Target, the small subunit of a bacterial NADH-dependent nitrite reductase: MAWYKITEVESIPSMGSRIVKIGEIEIAIFKTKDGSIFAINNICPHKQGKLSEGLVHENVVTCPLHNWDVDLASGEALGNDSGCTNVYESKIEDGLVYLNFITK

Starting antibody Fv: VH: QVQLVQSGAEVKKPGASVKVSCKASGYTPTLNGFHWVRQAPGQGLEWMGYIELDRPETSYHQNFKDRVTMTRDTSISTAYMELSRLRSDDTAVYYCARDLVDEGTLIPFAIWGQGTTVTVSS VL: DIVMSQSPSSLSASVGDRVTITCKSSQSVINSQVGQNALAWYQQKPGKSPKLLIYWASYRASGVPDRFSGSGSGTDFTLTISSLQPEDFATYYCQQYYDGVTFGQGTKLEIK

Computed backbone of the complex, before any changes:
Amino acid sequence: MAWYKITEVESIPSMGSRIVKIGEIEIAIFKTKDGSIFAINNICPHKQGKLSEGLVHENVVTCPLHNWDVDLASGEALGNDSGCTNVYESKIEDGLVYLNFITK
Amino acid sequence: QVQLVQSGAEVKKPGASVKVSCKASGYTPTLNGFHWVRQAPGQGLEWMGYIELDRPETSYHQNFKDRVTMTRDTSISTAYMELSRLRSDDTAVYYCARDLVDEGTLIPFAIWGQGTTVTVSS
Amino acid sequence: DIVMSQSPSSLSASVGDRVTITCKSSQSVINSQVGQNALAWYQQKPGKSPKLLIYWASYRASGVPDRFSGSGSGTDFTLTISSLQPEDFATYYCQQYYDGVTFGQGTKLEIK
């Protein structure tokens, strides 16, 4: 299992996000009010809206394109919507955010 | 910016061990673990393994698993590769390389050391 | 190990030519978590360490001229040099980093 050091926790705005690029894929790293970190694919599950541009509230982000609510921990659309975006393992050690990309 | 500077050339006899160092110098971006790659004269590139930066976790290629030890000293930003029970076919240039995250972009094997020539002769 | 097979093993070309080098992996190198090809290309000149040209199959490393491009997916990959320059004569390696790391055997590009 390979853990990649990505960025400082302090560089991620509270109730906001930062982007990590892996080729053409963007991963949004969200920080909630309690300082928790969630890493999910930046593309809204239903449409191609960018979740990093959405409103973060509690552990949910509202996609700006069609107001879909996406759970940050599961990547699942909530309410009457269906769909899921990928979630990635993350951790915080010594003030740094790490992501895990399982390589097979 | 960041450079990887390796220890100098080594001449060894069969059965000995060699320990090569790799030190990061210059500006300190988001650097990740250390890979070790070797190249025998006139041959291609052969990955030996890697060591993670934040934990002493290692991953060794099967061909080296019994003879290689990779370590690090974070206080001086240095990684080490030790190869034991040397044979004449271990004669090669040994490189270190590191992954980089540059402004949110993950770039594998972005930075390479200059190489360390190890000659094993009887 | 995933075997990386390059073609051709060597070739001669003139300045200004378009050059194509292929690389085939024994299995798919698509990382399932990100859907990206874990494939890189390197240039190596005699006596020098390898220089990263392309990563994630198609992304140029910083400072690499835009005449270098990478393409392909899964098992079949191509490095293209659109208009060969004198400084491009070198050996080129493909590399997978999907499962462990393996390199192709290299392609030596010589001046005609």

The site spans target strands bearing Tyr4 to Ile6, Val20 to Ile22 and Lys91 to Tyr98, along with loop residues such as Gly23, Glu24, Tyr88 and Phe101. Antibody residues are marked VH or VL and numbered sequentially along each chain; unmarked residues are the target's. All structures and binding changes here are computational predictions, not experimental observations. Each design is compared with the reference, the best design so far, beginning with the starting Fv.

What comes of changing VL Gln36 to Asn, where glutamine lies against Gly23, Glu24 and Ile25 and hydrogen-bonds to the Glu24 backbone?

The modelled interface deteriorates. Asparagine takes no well-defined position, perhaps because its amide is one carbon short of the same reach.

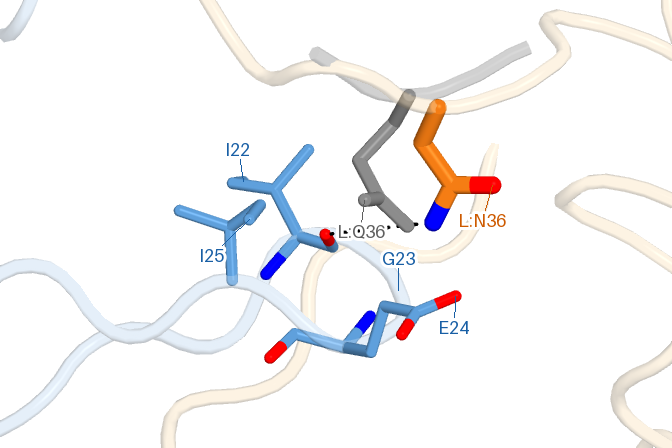
VL Gln36 to Asn near Gly23, Glu24 and Ile25, with the old side chain gray, the new one orange and target residues blue. Dashes in these pictures mark polar contacts in a single prediction; the discussion ignores those that don't recur across predictions.

What about VH Val101 to Ile, VL Asn31 to Tyr and VL Tyr97 to Glu together? The valine touches Ile6, the asparagine grazes Phe101 and Ile102, and the tyrosine has no lasting contact.

The modelled interface improves, and this design becomes the reference. VH Ile101 stays on Ile6, VL Tyr31 settles against Phe101 and Ile102, and VL Glu97 brushes Tyr4. Elsewhere, VH Arg55 gains a salt bridge to Glu93, while VL Gln36 loses its bond to Glu24. Added aromatic packing may help, but no single mutation can be credited.

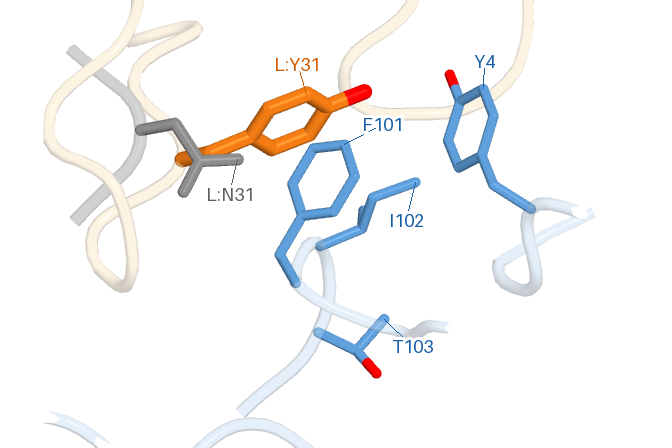
VL Asn31 to Tyr, beside Phe101 and Ile102.

How does VH Arg55 to Tyr fare, when this arginine pairs with Glu93 and touches Tyr98 but sits near the positive Lys91?

It is predicted to be harmless, with no gain, so the reference stands. Tyrosine only skims Lys91 and Tyr98; losing an attraction and a repulsion together may roughly cancel.

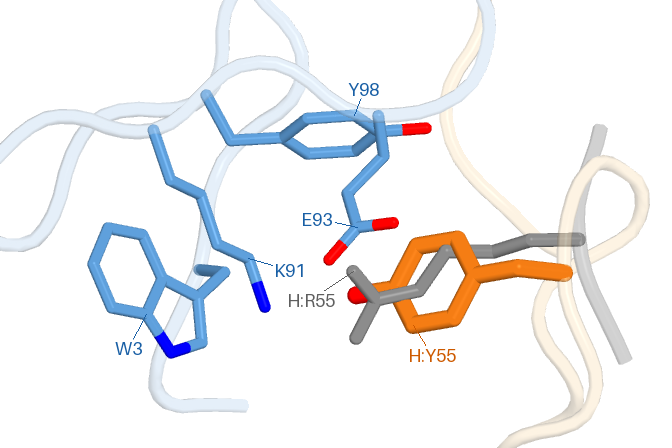
VH Arg55 to Tyr, near Lys91, Glu93 and Tyr98.

And VL Tyr31 to Pro, replacing the ring that rests on Phe101 and Ile102?

This is predicted to destabilize the complex. Proline keeps only Ile102, and nearby VL Val34 loses Ile22 and Ile25, suggesting both reduced hydrophobic cover and a shifted CDR-L1 loop.

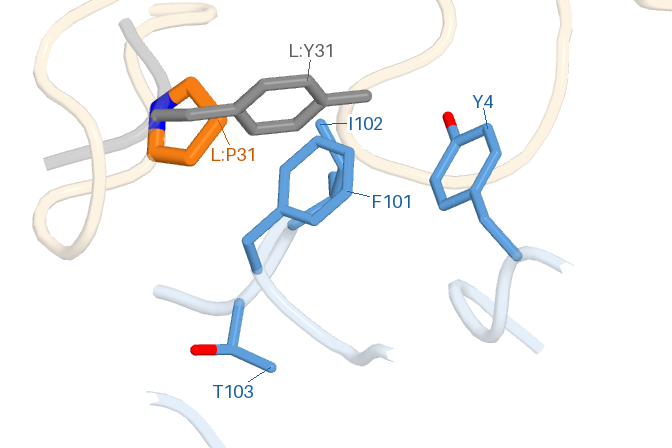
VL Tyr31 to Pro, beside Phe101 and Ile102.

What does VH Leu106 to Ile do? This CDR-H3 leucine contacts Tyr4, Ile22 and Phe101, and its backbone hydrogen-bonds to that of Lys21.

The mutation is predicted to stabilize the complex and is carried forward. Isoleucine retains those interactions and adds Val20, so branching closer to the backbone seems to fit this hydrophobic patch better.

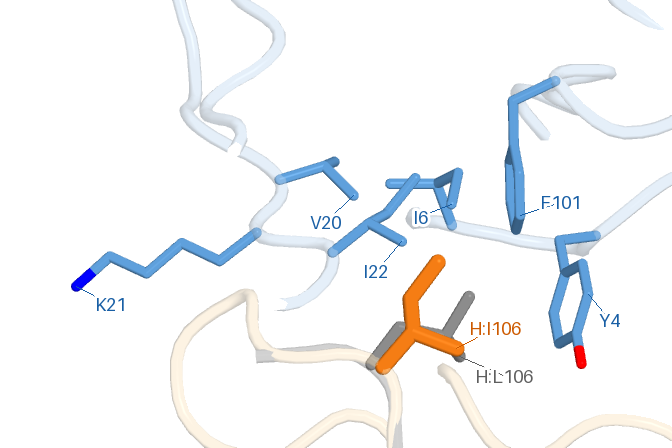
VH Leu106 to Ile, among Tyr4, Val20, Ile22 and Phe101.

What follows from VL Gln36 to Thr, now that the glutamine leans only on Ile22?

The modelled interface is essentially unchanged, and glutamine stays. Threonine touches Ile22 and bonds to its backbone, a gain possibly offset by VL Tyr59 losing its packing against Glu24.

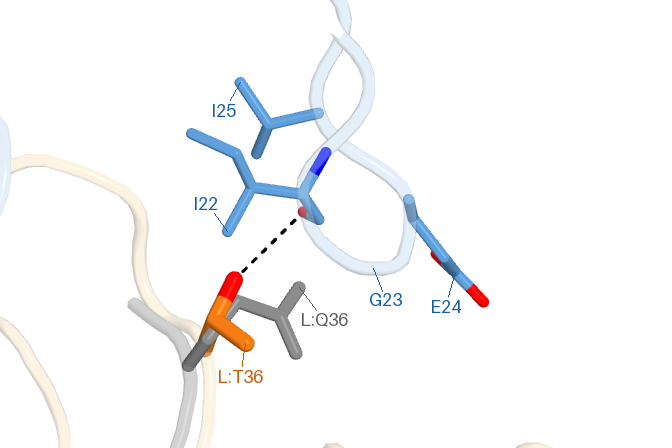
VL Gln36 to Thr, near Ile22 and Glu24.

What if the mutation is VL Gln33 to Gly? Glutamine meets Tyr88, Phe101 and Lys104 and hydrogen-bonds to the Thr103 backbone.

It is predicted to be harmful. Glycine forms a backbone hydrogen bond with Phe101, and VH contacts around Lys5 rearrange, but this probably cannot repay the lost side-chain packing.

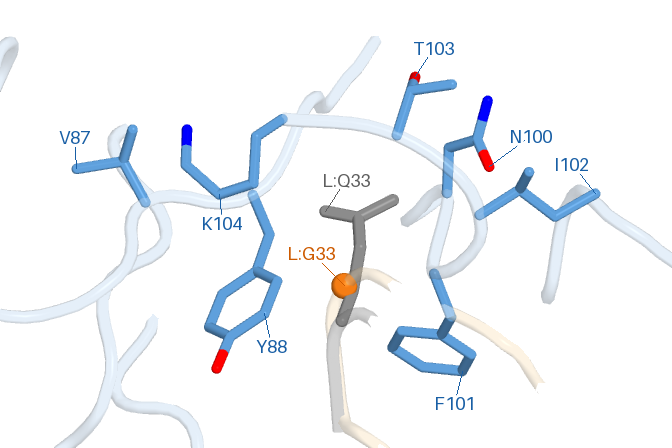
VL Gln33 to Gly, near Tyr88, Phe101 and Thr103.

How does VL Gln33 to Leu compare, starting from those same contacts?

The modelled interface improves, and leucine joins the reference. It lies against Tyr88 and Thr103, with its backbone hydrogen-bonded to Tyr88. A nonpolar side chain plausibly suits that aromatic neighbour better than an amide, which is costly to take out of water.

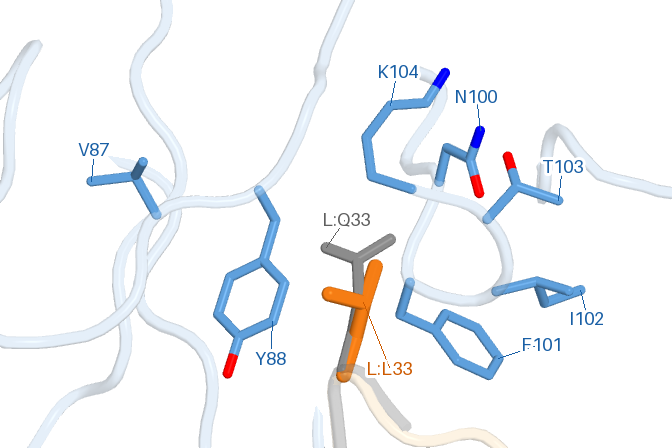
VL Gln33 to Leu, near Tyr88 and Thr103.

What is the effect of VL Asp99 to Ser, at a CDR-L3 position with no persistent target contact in the reference?

The modelled interface deteriorates sharply. Serine makes no steady contact either. Elsewhere, VH Asp99 loses its hydrogen bond to Tyr4 and VH Arg55 gains a salt bridge to Asp94, but the contacts do not explain so large an effect.

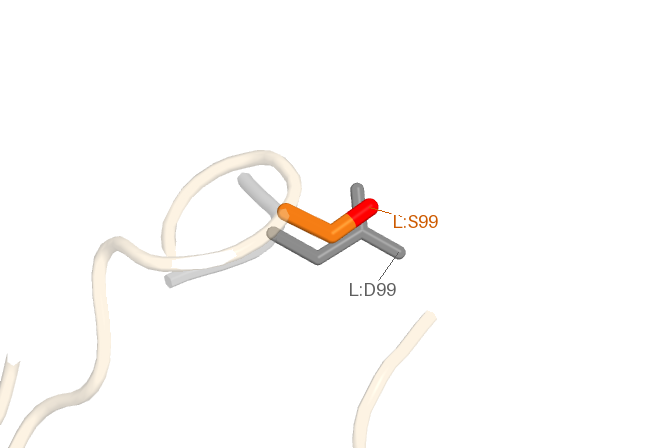
VL Asp99 to Ser, with no target residue close enough to show.

What about VL Ile30 to Leu, at another position without steady target contact?

This is predicted to be harmful. Leucine also stays off the target, yet VH Asn32 loses packing against Tyr4 and Lys5 and VH Asp99 loses its bond to Tyr4, while new bonds form to Tyr98. The cause is presumably indirect.

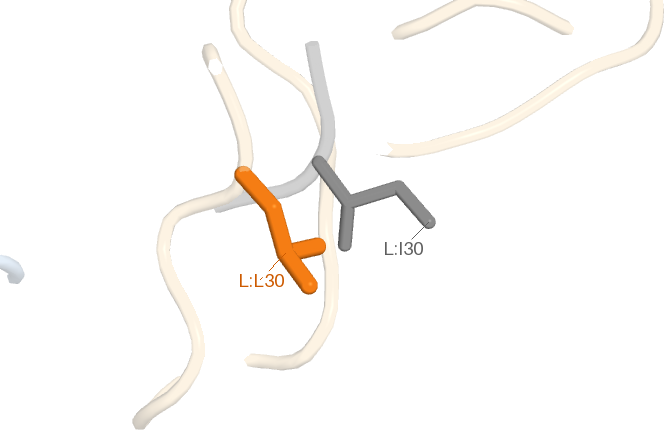
VL Ile30 to Leu, with no target residue close enough to show.

How do VH Leu31 to Asp, VH Asp54 to Glu and VL Asp99 to Ser combine? The leucine's backbone bonds to Lys5, VH Asp54 touches Leu96 and forms a salt bridge with Lys5, and VL Asp99 has no steady partner on the target.

Together they are predicted to destabilize the complex. VH Asp31 keeps the backbone bond, and VH Glu54 touches Lys5 and Leu96 without the salt bridge. VH Asp99 also lets go of Tyr4. These losses may matter, though the serine mutation was already unfavorable alone.

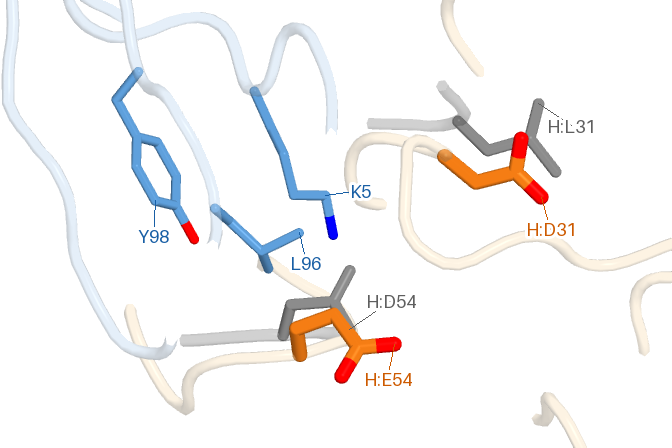
VH Asp54 to Glu and VH Leu31 to Asp, near Lys5, Leu96 and Tyr98.

What does VH Thr30 to Met do, where threonine just brushes Lys5 and Ile6?

It is predicted to be harmless but is not adopted. Methionine merely grazes Lys5, apparently finding little use for its extra length.

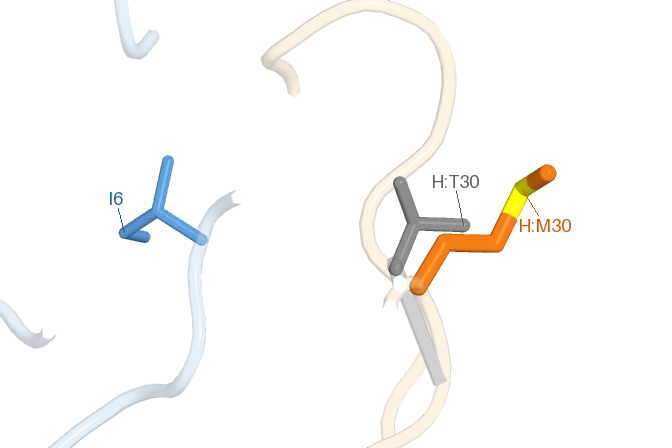
VH Thr30 to Met, near Ile6.

How does VH Arg55 to Tyr fare in the current reference, with arginine still paired with Glu93, against Tyr98 and close to Lys91?

Here the modelled interface deteriorates. Tyrosine bonds to Lys91 and contacts Glu93 and Tyr98, but the salt bridge goes and VH Asp99 loses Tyr4. Since the same mutation was neutral earlier, its cost seems to depend on the surrounding design.

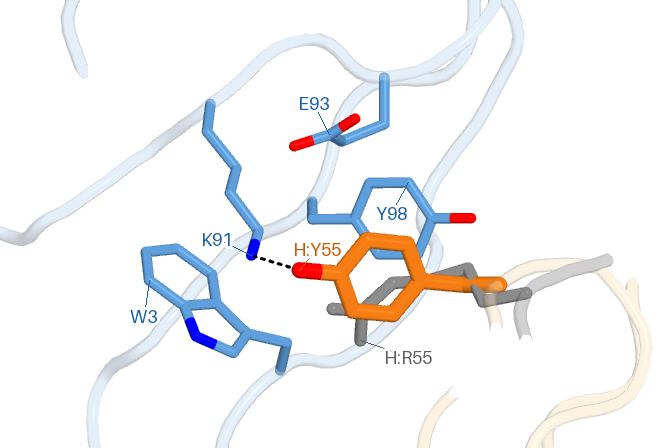
VH Arg55 to Tyr, near Lys91, Glu93 and Tyr98.

And VL Trp56 to Met, where tryptophan spans Ile22 and Phe101?

The change is predicted to be harmful. Methionine reaches only Ile22, probably because a slim chain cannot cover as much as a broad ring.

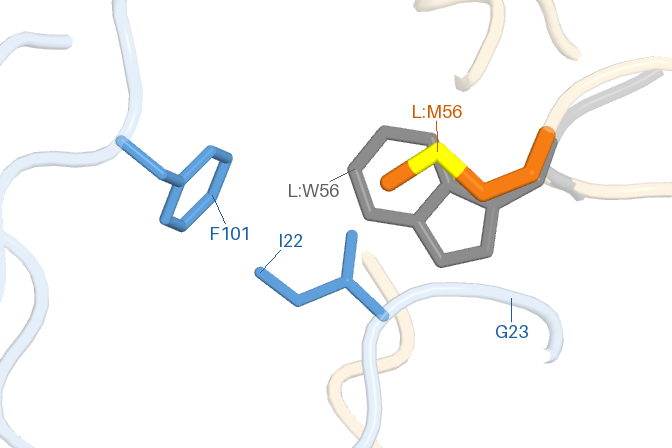
VL Trp56 to Met, near Ile22, Gly23 and Phe101.

What results from VH Pro29 to Phe, VH Asn32 to Gly and VL Tyr59 to Asn? Proline skims Lys5 and Ile6. Asparagine contacts Tyr4 and Lys5, tyrosine contacts Gly23 and Glu24, and they bond to the backbones of Lys5 and Glu24 respectively.

The set is predicted to destabilize the complex. VH Phe29 finds no stable contact and VH Gly32 hardly reaches Lys5, while VL Asn59 still touches Gly23 and bonds to Glu24. Removing the VH Asn32 side chain is a plausible cause, though not an isolated one.

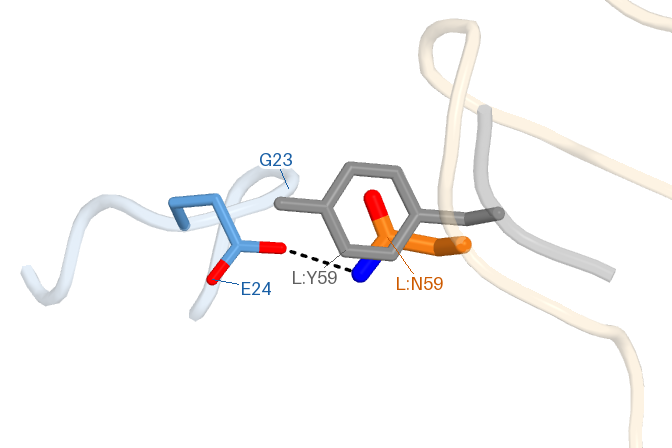
VL Tyr59 to Asn, beside Gly23 and Glu24.

What about VH Pro29 to Ser, VH Ile106 to Leu and VL Leu33 to Gln? Proline lightly touches Lys5 and Ile6, isoleucine sits against Tyr4, Val20 and Phe101, and leucine against Tyr88 and Thr103.

The modelled interface deteriorates greatly. VH Ser29 has no steady contact, VH Leu106 trades Val20 for Ile22, and VL Gln33 contacts Tyr88, Phe101 and the Thr103 backbone. VH Asp99 again loses Tyr4. Undoing two favorable mutations likely contributes, with serine's share unknown.

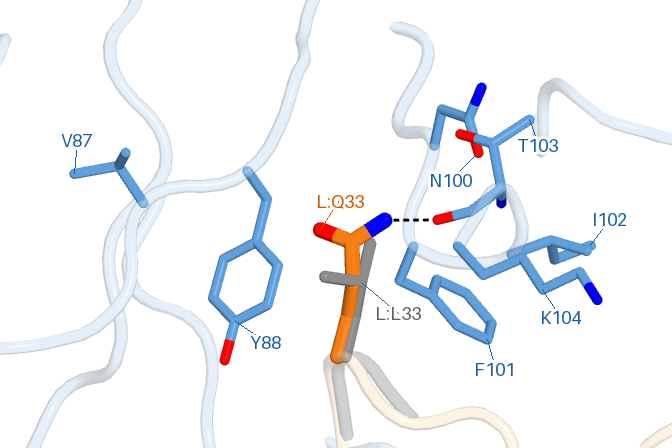
VL Leu33 to Gln, near Tyr88, Phe101 and Thr103.

Which design comes out best overall?

It combines VH Val101 to Ile, VH Leu106 to Ile, VL Asn31 to Tyr, VL Gln33 to Leu and VL Tyr97 to Glu. Its interface is confidently modelled and predicted to be far better than the starting one.

Its sequence: VH: QVQLVQSGAEVKKPGASVKVSCKASGYTPTLNGFHWVRQAPGQGLEWMGYIELDRPETSYHQNFKDRVTMTRDTSISTAYMELSRLRSDDTAVYYCARDLIDEGTIIPFAIWGQGTTVTVSS VL: DIVMSQSPSSLSASVGDRVTITCKSSQSVIYSLVGQNALAWYQQKPGKSPKLLIYWASYRASGVPDRFSGSGSGTDFTLTISSLQPEDFATYYCQQEYDGVTFGQGTKLEIK

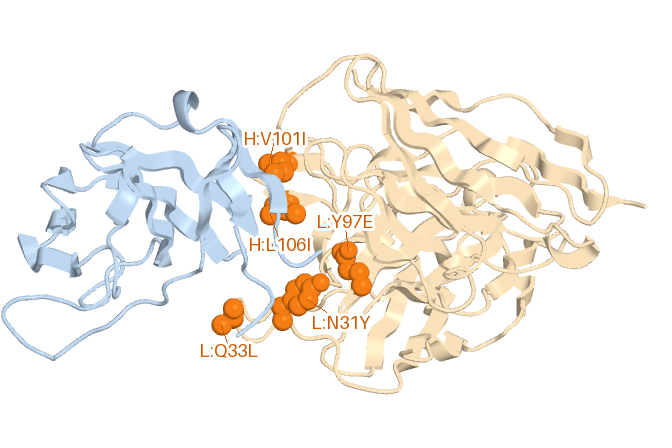
The whole final complex, with the target pale blue, the binder pale orange and side chains that differ from the start as orange spheres.

What does this target want from a binder?

The predictions favor close hydrophobic cover of Tyr4, Val20, Ile22, Tyr88 and Phe101: isoleucine at VH 106, leucine at VL 33, and aromatic rings at VL 31 and VL 56, alongside VL Val34. Polar contacts frame this patch, with CDR-H3 backbone bonds to Lys21, VH Asn32 and VH Asp54 at Lys5, VH Arg55 at Glu93, and VH Asp99 at Tyr4.

They tolerate methionine at VH 30 and threonine at VL 36, but disfavor asparagine at VL 36, proline at VL 31, glycine at VL 33 and methionine at VL 56. They also favor keeping VL Ile30 and especially VL Asp99, although neither steadily touches the target in the best design.